Client: My target is a Pseudomonas ProQ/FINO family protein: MSGSITANRKRKRLERTLDLIAALQARHPLAFAPKNSHPVQPLAADIVTQAYESLKSTDPTVTLYEVGQAVEYWEGRKFYLKSFETATHRIDLAGHPAGTLDEADREKALSRKQSIVSQRQINE

The starting nanobody is: QVQLQESGGGLVQAGGSLRLSCAASGSGVKVLYMGWYRQAPGKEREQVAGITRLRHIYYADSVKGRFTISRDNDTVYLQMNSLKPEDTAVYYCAAKVVDFDPDLDFSLYWGQGTQVTVSS

Predicted complex (target, then binder):
Amino acid sequence: MSGSITANRKRKRLERTLDLIAALQARHPLAFAPKNSHPVQPLAADIVTQAYESLKSTDPTVTLYEVGQAVEYWEGRKFYLKSFETATHRIDLAGHPAGTLDEADREKALSRKQSIVSQRQINE
Amino acid sequence: QVQLQESGGGLVQAGGSLRLSCAASGSGVKVLYMGWYRQAPGKEREQVAGITRLRHIYYADSVKGRFTISRDNDTVYLQMNSLKPEDTAVYYCAAKVVDFDPDLDFSLYWGQGTQVTVSS
């Protein structure tokens, strides 16, 4: 058999996360911009709550926990972390300014981005 | 790996209708999202409508009530009614598929586009 039971469950959880991100991108393209469509920017501290209320309005099966997982996955991507290089503020679900960035936030994001780049180079 | 086949564009008088379709194909492909985008000369590409396999739907404000997106498996349709000259653009089909490769983050696959021209 290809793949273990644990690997299959992990793939299904990731597939659900990708479905929720696709829904967020479809509904809120300014906040969850598709690649090469709009600039990606750091998100507001309460973005998980905003995203949850939006998706729940038409899909009652959506839970706060799984939206939190989807946002965490998005915020861990290299393109998202890179946005801290030039961003001056965070945005809400509608793309409006929703908080500032301090230097600690910027340093943390760029350090995490560098860890991803270094790990990929080692694995290649 | 993913191919998008668009059809249904053309020339129509204001007030008329057109129906666009796009089929996504590829071995082992699971399509998370399909949508329609448009680009008029001198303007940026904008999302017109989108639909996920979870049935979340988006419409741009400029087309609400006139355009209807629908999906049958991996084929997406855009019914465009009450067309206006400002709807004139190249319309692109786009799709997002399941991909577990962390290097292929949330990219869209794009069709080649189909011209829609609405004359006054």
């Amino acid at each position: 058999m290809s793949g273990s039971i644990t690997a299959n469950r992990k793939r299904k959880r990731l597939e659900r996360t990708l479905d929720l991100i696709a829904a967020l991108q479809a509904r809120h393209p300014l906040a969850f911009a598709p690649k090469n469509s709009h600039p990606v920017q750091p998100l507001a501290a309460d973005i998980v709550t905003q995203a949850y209320e939006s998706l729940k309005s038409t899909d009652p099966t959506v839970t706060l926990y799984e939206v939190g997982q989807a946002v965490e996955y998005w915020e861990g991507r290299k393109f998202y972390l890179k946005s801290f290089e030039t961003a001056t503020h965070r945005i809400d679900l509608a793309g409006h300014p929703a908080g500032t960035l301090d230097e600690a936030d910027r340093e943390k994001a760029l350090s995490r981005k560098q860890s991803i780049v270094s790990q990929r180079q080692i694995n290649e | 790996q993913v191919q998008l086949q668009e059809s249904g564009g053309g020339l129509v008088q204001a007030g008329g209708s057109l129906r666009l379709s796009c089929a996504a194909s590829g071995s082992g492909v699971k399509v998370l999202y399909m949508g329609w985008y448009r680009q008029a000369p001198g303007k940026e590409r904008e999302q017109v409508a989108g639909i996920t396999r979870l049935r979340h739907i988006y419409y741009a404000d400029s087309v609400k009530g006139r355009f209807t997106i629908s999906r049958d498996n991996d084929t997406v349709y855009l019914q465009m009614n009450s067309l206006k000259p400002e709807d004139t653009a190249v319309y692109y089909c786009a799709a997002k598929v399941v991909d577990f490769d962390p290097d292929l983050d949330f990219s869209l696959y794009w069709g080649q586009g189909t011209q829609v021209t609405v004359s006054s």

How does it sit?

Consultant: The structures and binding effects here are all computed, with no experimental test. Numbering runs sequentially along each chain. The binder's CDR1 and CDR2 lie along the target helix spanning E15 to R27, while CDR3 also reaches target Y73, W74, R77 and F79.

Client: Binder I57, in CDR2, only grazes target R27. What does I57T do to affinity?

Consultant: Predicted affinity rises, and this becomes the running best. Threonine also just grazes R27. Elsewhere, binder S107 meets target K35 and binder H56 loses its hydrogen bond to target T58, leaving no clear explanation.

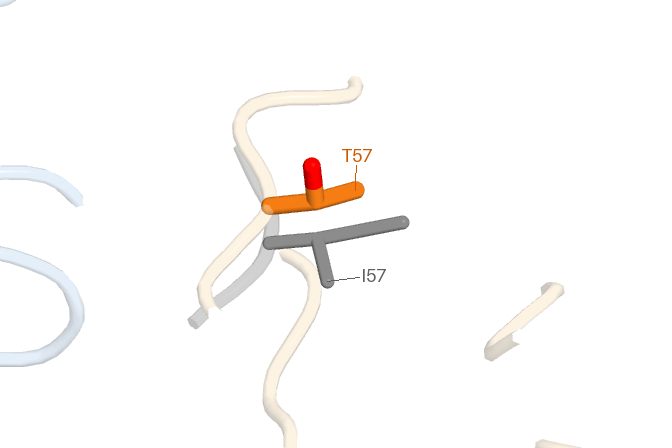
I57T, with no target residue near enough to draw; close-ups show old side chains gray, new ones orange and target residues blue. These views use one predicted model apiece and draw its polar contacts as dashes; the discussion ignores those that don't recur across predictions.

Client: Binder H56, in CDR2, contacts target A23 and L55 and hydrogen-bonds to D59. Is H56I likely to gain or lose affinity?

Consultant: It is likely to lose a lot, and no reliable pose emerges. Isoleucine cannot make that hydrogen bond, which this particular design may need.

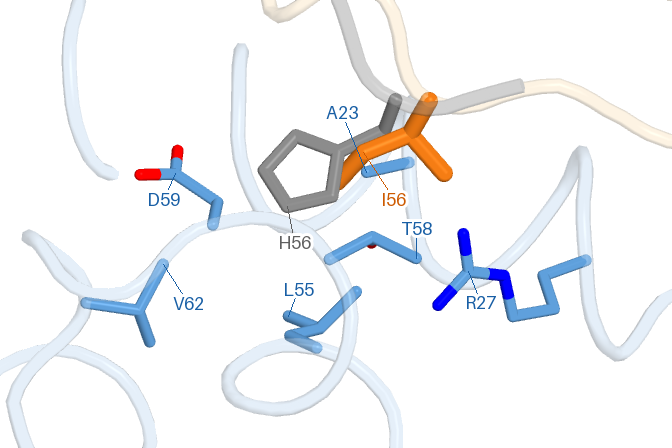
H56I near target A23, L55 and D59.

Client: In CDR1, L32 contacts target L18 and D19, and Y33 target A26. In CDR3, K96 touches target A22 and hydrogen-bonds to Q25, while P102's backbone bonds to target R77. How does L32T/Y33A/K96Y/P102E alter recognition?

Consultant: Predicted recognition improves, so all four carry forward. Y96 lies against target Q25, A26 and P34, and A33 against A22; T32 and E102 make only light contact. Binder T52 and R53 gain hydrogen bonds to target D19, though three salt bridges disappear. The ring's broad surface may help, but no substitution is isolated.

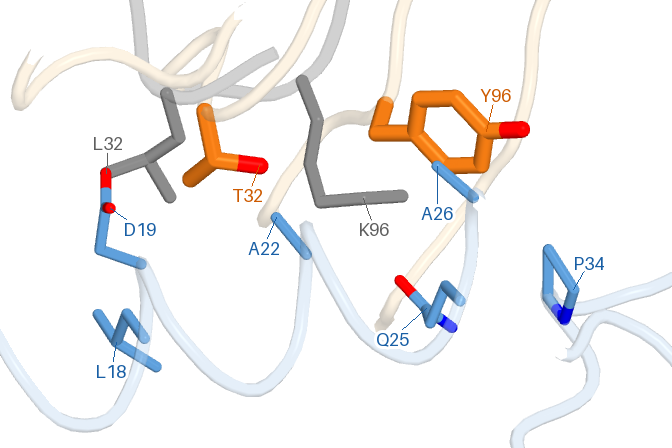
K96Y and L32T near target D19, Q25, A26 and P34.

Client: Binder T32 brushes target D19 and A22, and Y96 covers Q25, A26 and P34. Is T32N/Y96R a worse binder?

Consultant: Yes, it is predicted to bind far worse, with no dependable pose. A flexible, charged arginine may suit that uncharged patch poorly, though N32 could also be responsible.

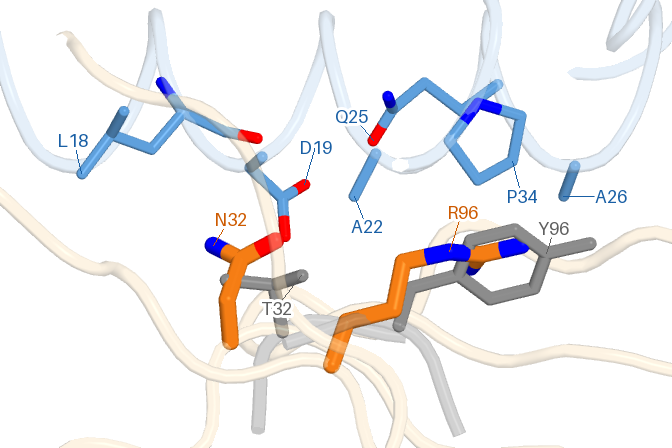
T32N/Y96R near target D19, A22, Q25 and P34.

Client: With Y96 on that same patch and CDR3's L104 against target Y73, is Y96F/L104T the better binder?

Consultant: Yes, it is predicted better and becomes the running best. F96 keeps the ring's contacts. T104 hydrogen-bonds to target Y73 and, through its backbone, R77, while binder D103 gains a bond to target F79's backbone. Threonine's hydroxyl plausibly helps secure the loop.

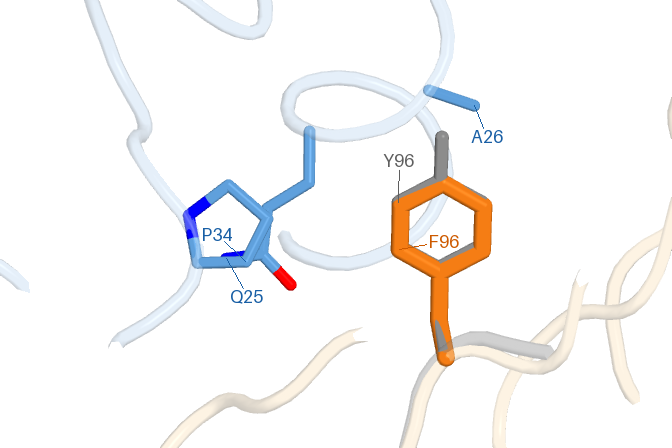
Y96F beside target Q25, A26 and P34.

Client: Binder K30 skims target E15 and L18; L54 contacts target E15, R16 and D19; D101's backbone bonds to target R120; and F106 nestles among target L18, I21, Q25, Y73, W74 and R77. Does K30L/L54Y/D101L/F106R enhance affinity?

Consultant: No, predicted affinity is sharply diminished, and the pose is uncertain. Placing arginine's charge in F106's largely hydrophobic pocket is one suspect among four.

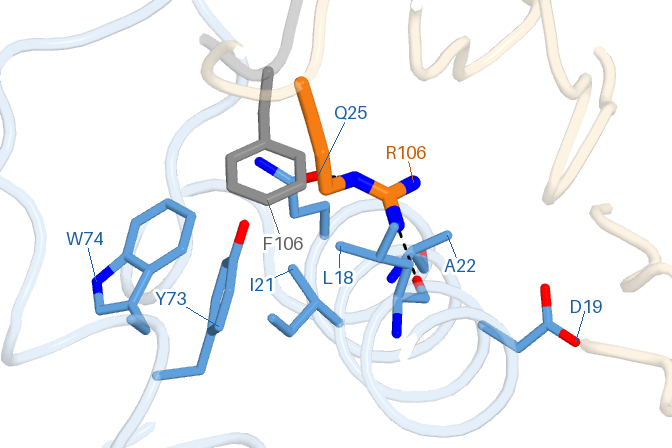
F106R near target L18, I21, Y73 and W74.

Client: CDR3's D105 touches target F79 and forms a salt bridge with K35. What change follows D105E?

Consultant: Predicted affinity holds steady, and D105 stays. The longer glutamate only brushes both residues, suggesting the bridge contributes little.

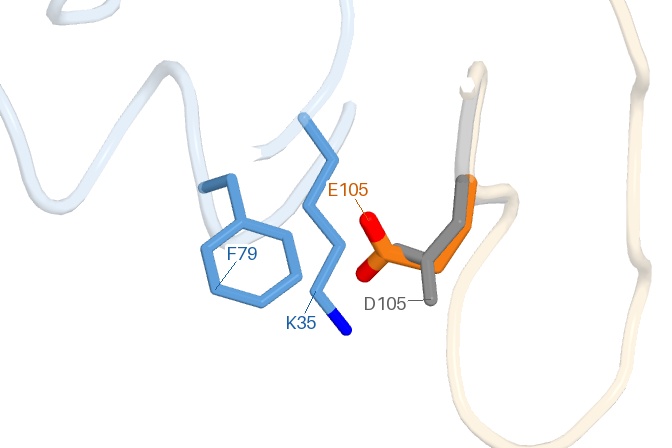
D105E beside target K35 and F79.

Client: Binder T52 hydrogen-bonds to target D19 and touches A23, T57 grazes target T58, and F106 fills its pocket. Should T52D/T57P/F106I gain or lose affinity?

Consultant: A large loss is expected, with a shifted pose. D52 loses the D19 bond, P57 still grazes T58, and I106 reaches only target L18, I21 and A22. Both an acid near D19 and the missing aromatic ring could hurt.

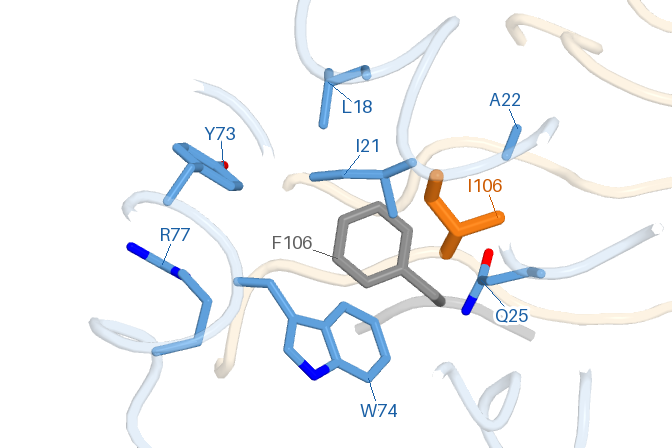
F106I near target L18, I21, Y73 and W74.

Client: Binder L54 spans target E15, R16 and D19, F96 covers its patch, and CDR3's V98 touches target L18. What does L54I/F96Y/V98L do to recognition?

Consultant: Modelled recognition worsens greatly. I54 retains only D19 contact, without leucine's backbone hydrogen bond; Y96 loses P34; L98 still touches L18. Isoleucine's branching near the backbone might disturb CDR2, but blame is uncertain.

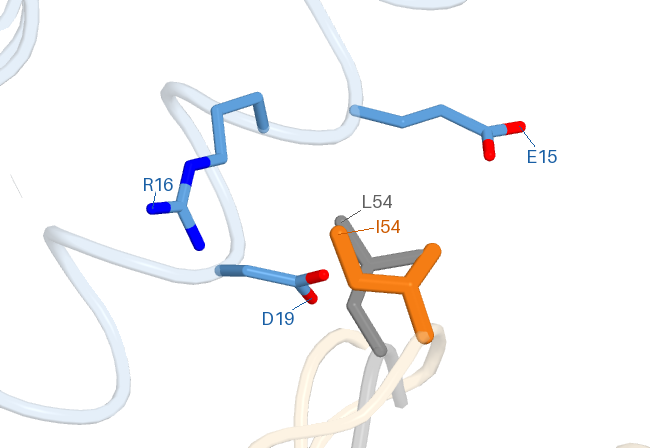
L54I beside target E15, R16 and D19.

Client: Binder H56 now hydrogen-bonds to target T58 and touches D59. Does H56I bind worse in this background?

Consultant: No, predicted binding is about the same, and the running best stands. I56 still touches D59. Perhaps the hydrogen bonds gained since its earlier test make histidine dispensable.

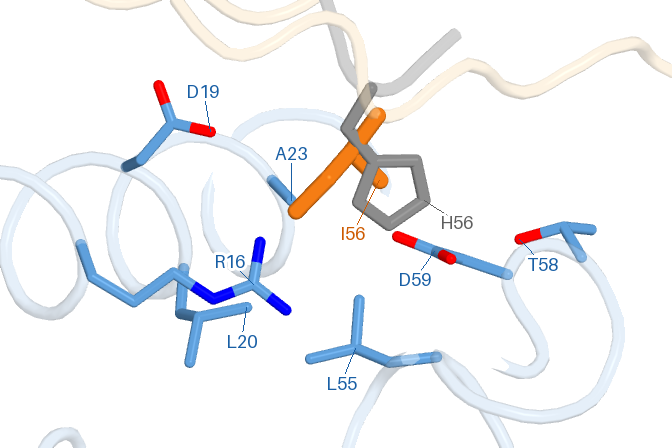
H56I near target A23, T58 and D59.

Client: Binder L54 retains its contacts, and CDR3's D103 touches target R77 and hydrogen-bonds to the backbone of K78 and F79. Is L54S/D103I better?

Consultant: No, it is predicted much worse. S54 hydrogen-bonds to target D19, but I103 merely brushes Y73, and binder T104 loses its R77 bond. Isoleucine's side chain cannot accept backbone hydrogen bonds, a plausible cause.

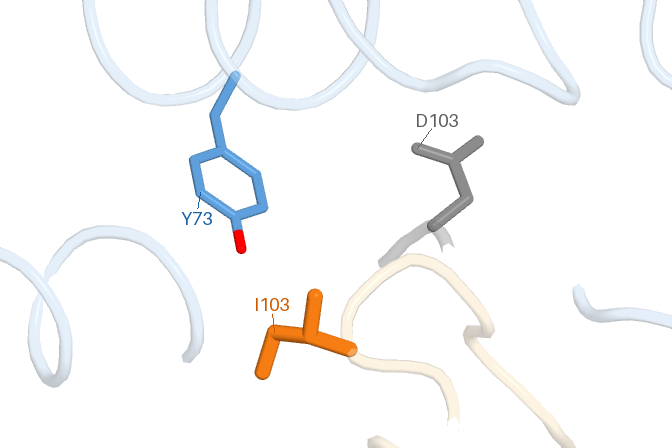
D103I near target Y73, with the old binder laid onto the new pose.

Client: Binder F96 still covers target Q25, A26 and P34. Does F96Y alone enhance affinity?

Consultant: No, predicted affinity is comparable, so F96 stays. Tyrosine keeps Q25 and A26 but loses P34. Either ring seems adequate, which points to L104T for the earlier paired gain.

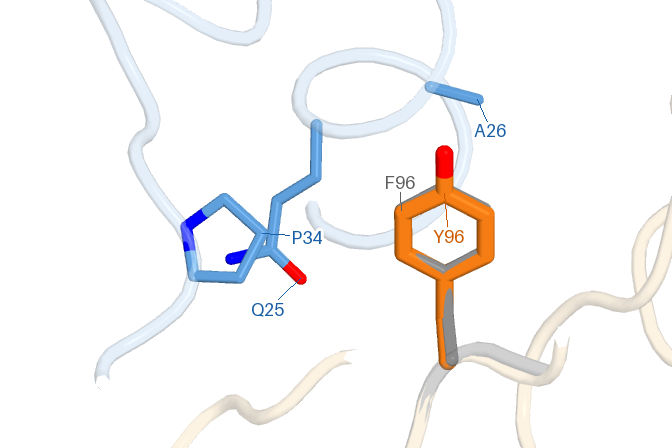
F96Y beside target Q25, A26 and P34.

Client: Binder T32 skims target L18, D19 and A22, and D103 holds the target backbone at K78 and F79. How does affinity respond to T32K/D103G?

Consultant: Predicted affinity falls steeply. K32 forms a salt bridge with target D19, but binder T52 and R53 lose their hydrogen bonds to it, and G103 makes no stable contact. Either disruption could outweigh the new bridge.

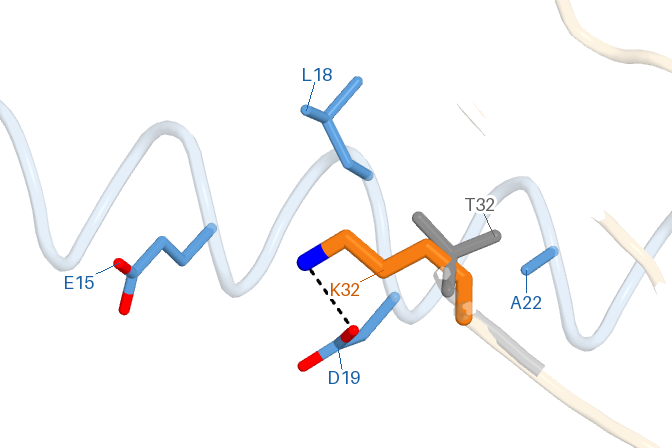
T32K near target L18, D19 and A22.

Client: In CDR2, L54 contacts target E15, R16 and D19, H56 target T58 and D59, and Y58 target R27. Is L54G/H56I/Y58I likely to gain or lose affinity?

Consultant: It is likely to gain, and it becomes the running best. G54 keeps the backbone bond to target D19, I56 moves onto A23, and I58 covers A26 and R27. Aliphatic side chains may suit this alanine-rich face, though credit cannot be divided. Leucine's bulk at 54 appears unnecessary.

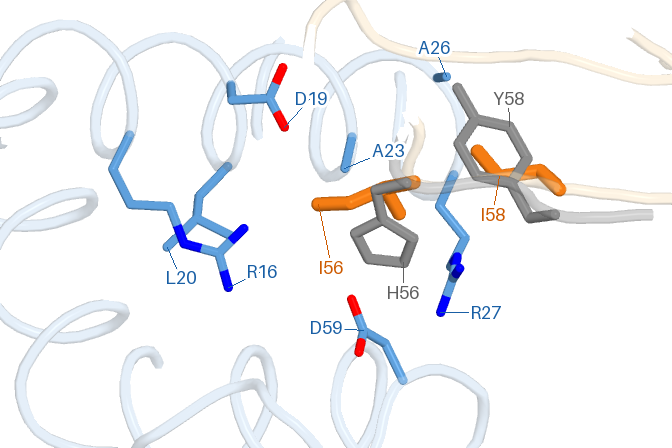
H56I and Y58I near target A23, A26 and R27.

Client: Binder I56 rests on target A23, F96 on its patch and F106 in its pocket. How does I56L/F96T/F106M affect recognition?

Consultant: Predicted recognition deteriorates badly. L56 shifts to target D59, T96 only skims the patch, and M106 keeps target I21, Y73 and W74 but loses L18, Q25 and R77. Removing both rings probably costs too much packing.

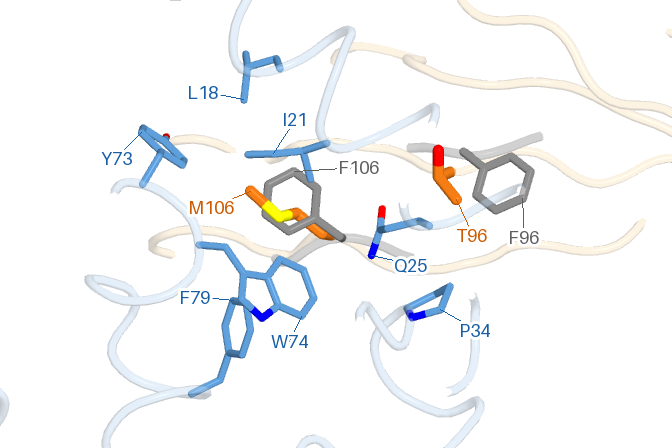
F96T and F106M near target I21, Q25, P34 and W74.

Client: Which design is best overall, and what does this target want?

Consultant: The one completed by L54G/H56I/Y58I, predicted to bind far better than the start: QVQLQESGGGLVQAGGSLRLSCAASGSGVKVTAMGWYRQAPGKEREQVAGITRGRITIYADSVKGRFTISRDNDTVYLQMNSLKPEDTAVYYCAAFVVDFDEDTDFSLYWGQGTQVTVSS

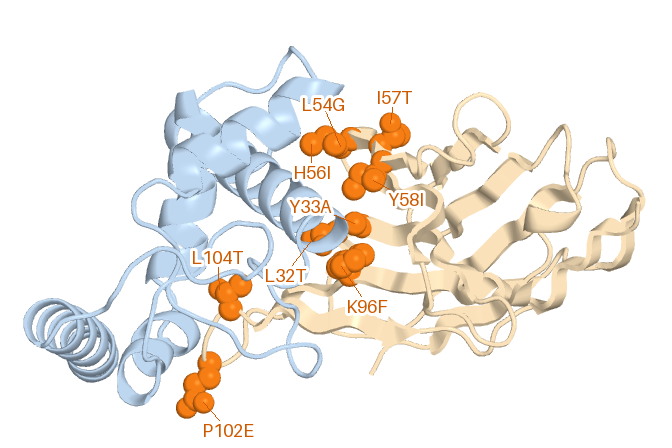
The final complex, with the target pale blue, the binder pale orange and side chains differing from the start as orange spheres.

The predictions favor two aromatic anchors in CDR3: phenylalanine at 106, among target L18, I21, Y73 and W74, and phenylalanine or tyrosine at 96, over target Q25 and A26. Between them, short polar D103 and T104 hydrogen-bond to the target's K78–F79 backbone and Y73, respectively. In CDR2, they favor T52 and the backbone of 53 and 54 bonding to target D19, with isoleucines at 56 and 58 along the helix.

Avoid nonaromatic replacements for either anchor, removing D103, or disrupting the hydrogen bonds to target D19, though these warnings come from combined substitutions. Added salt bridges do not guarantee better predicted binding, and position 56 shows that a substitution's effect can depend on the rest of the binder.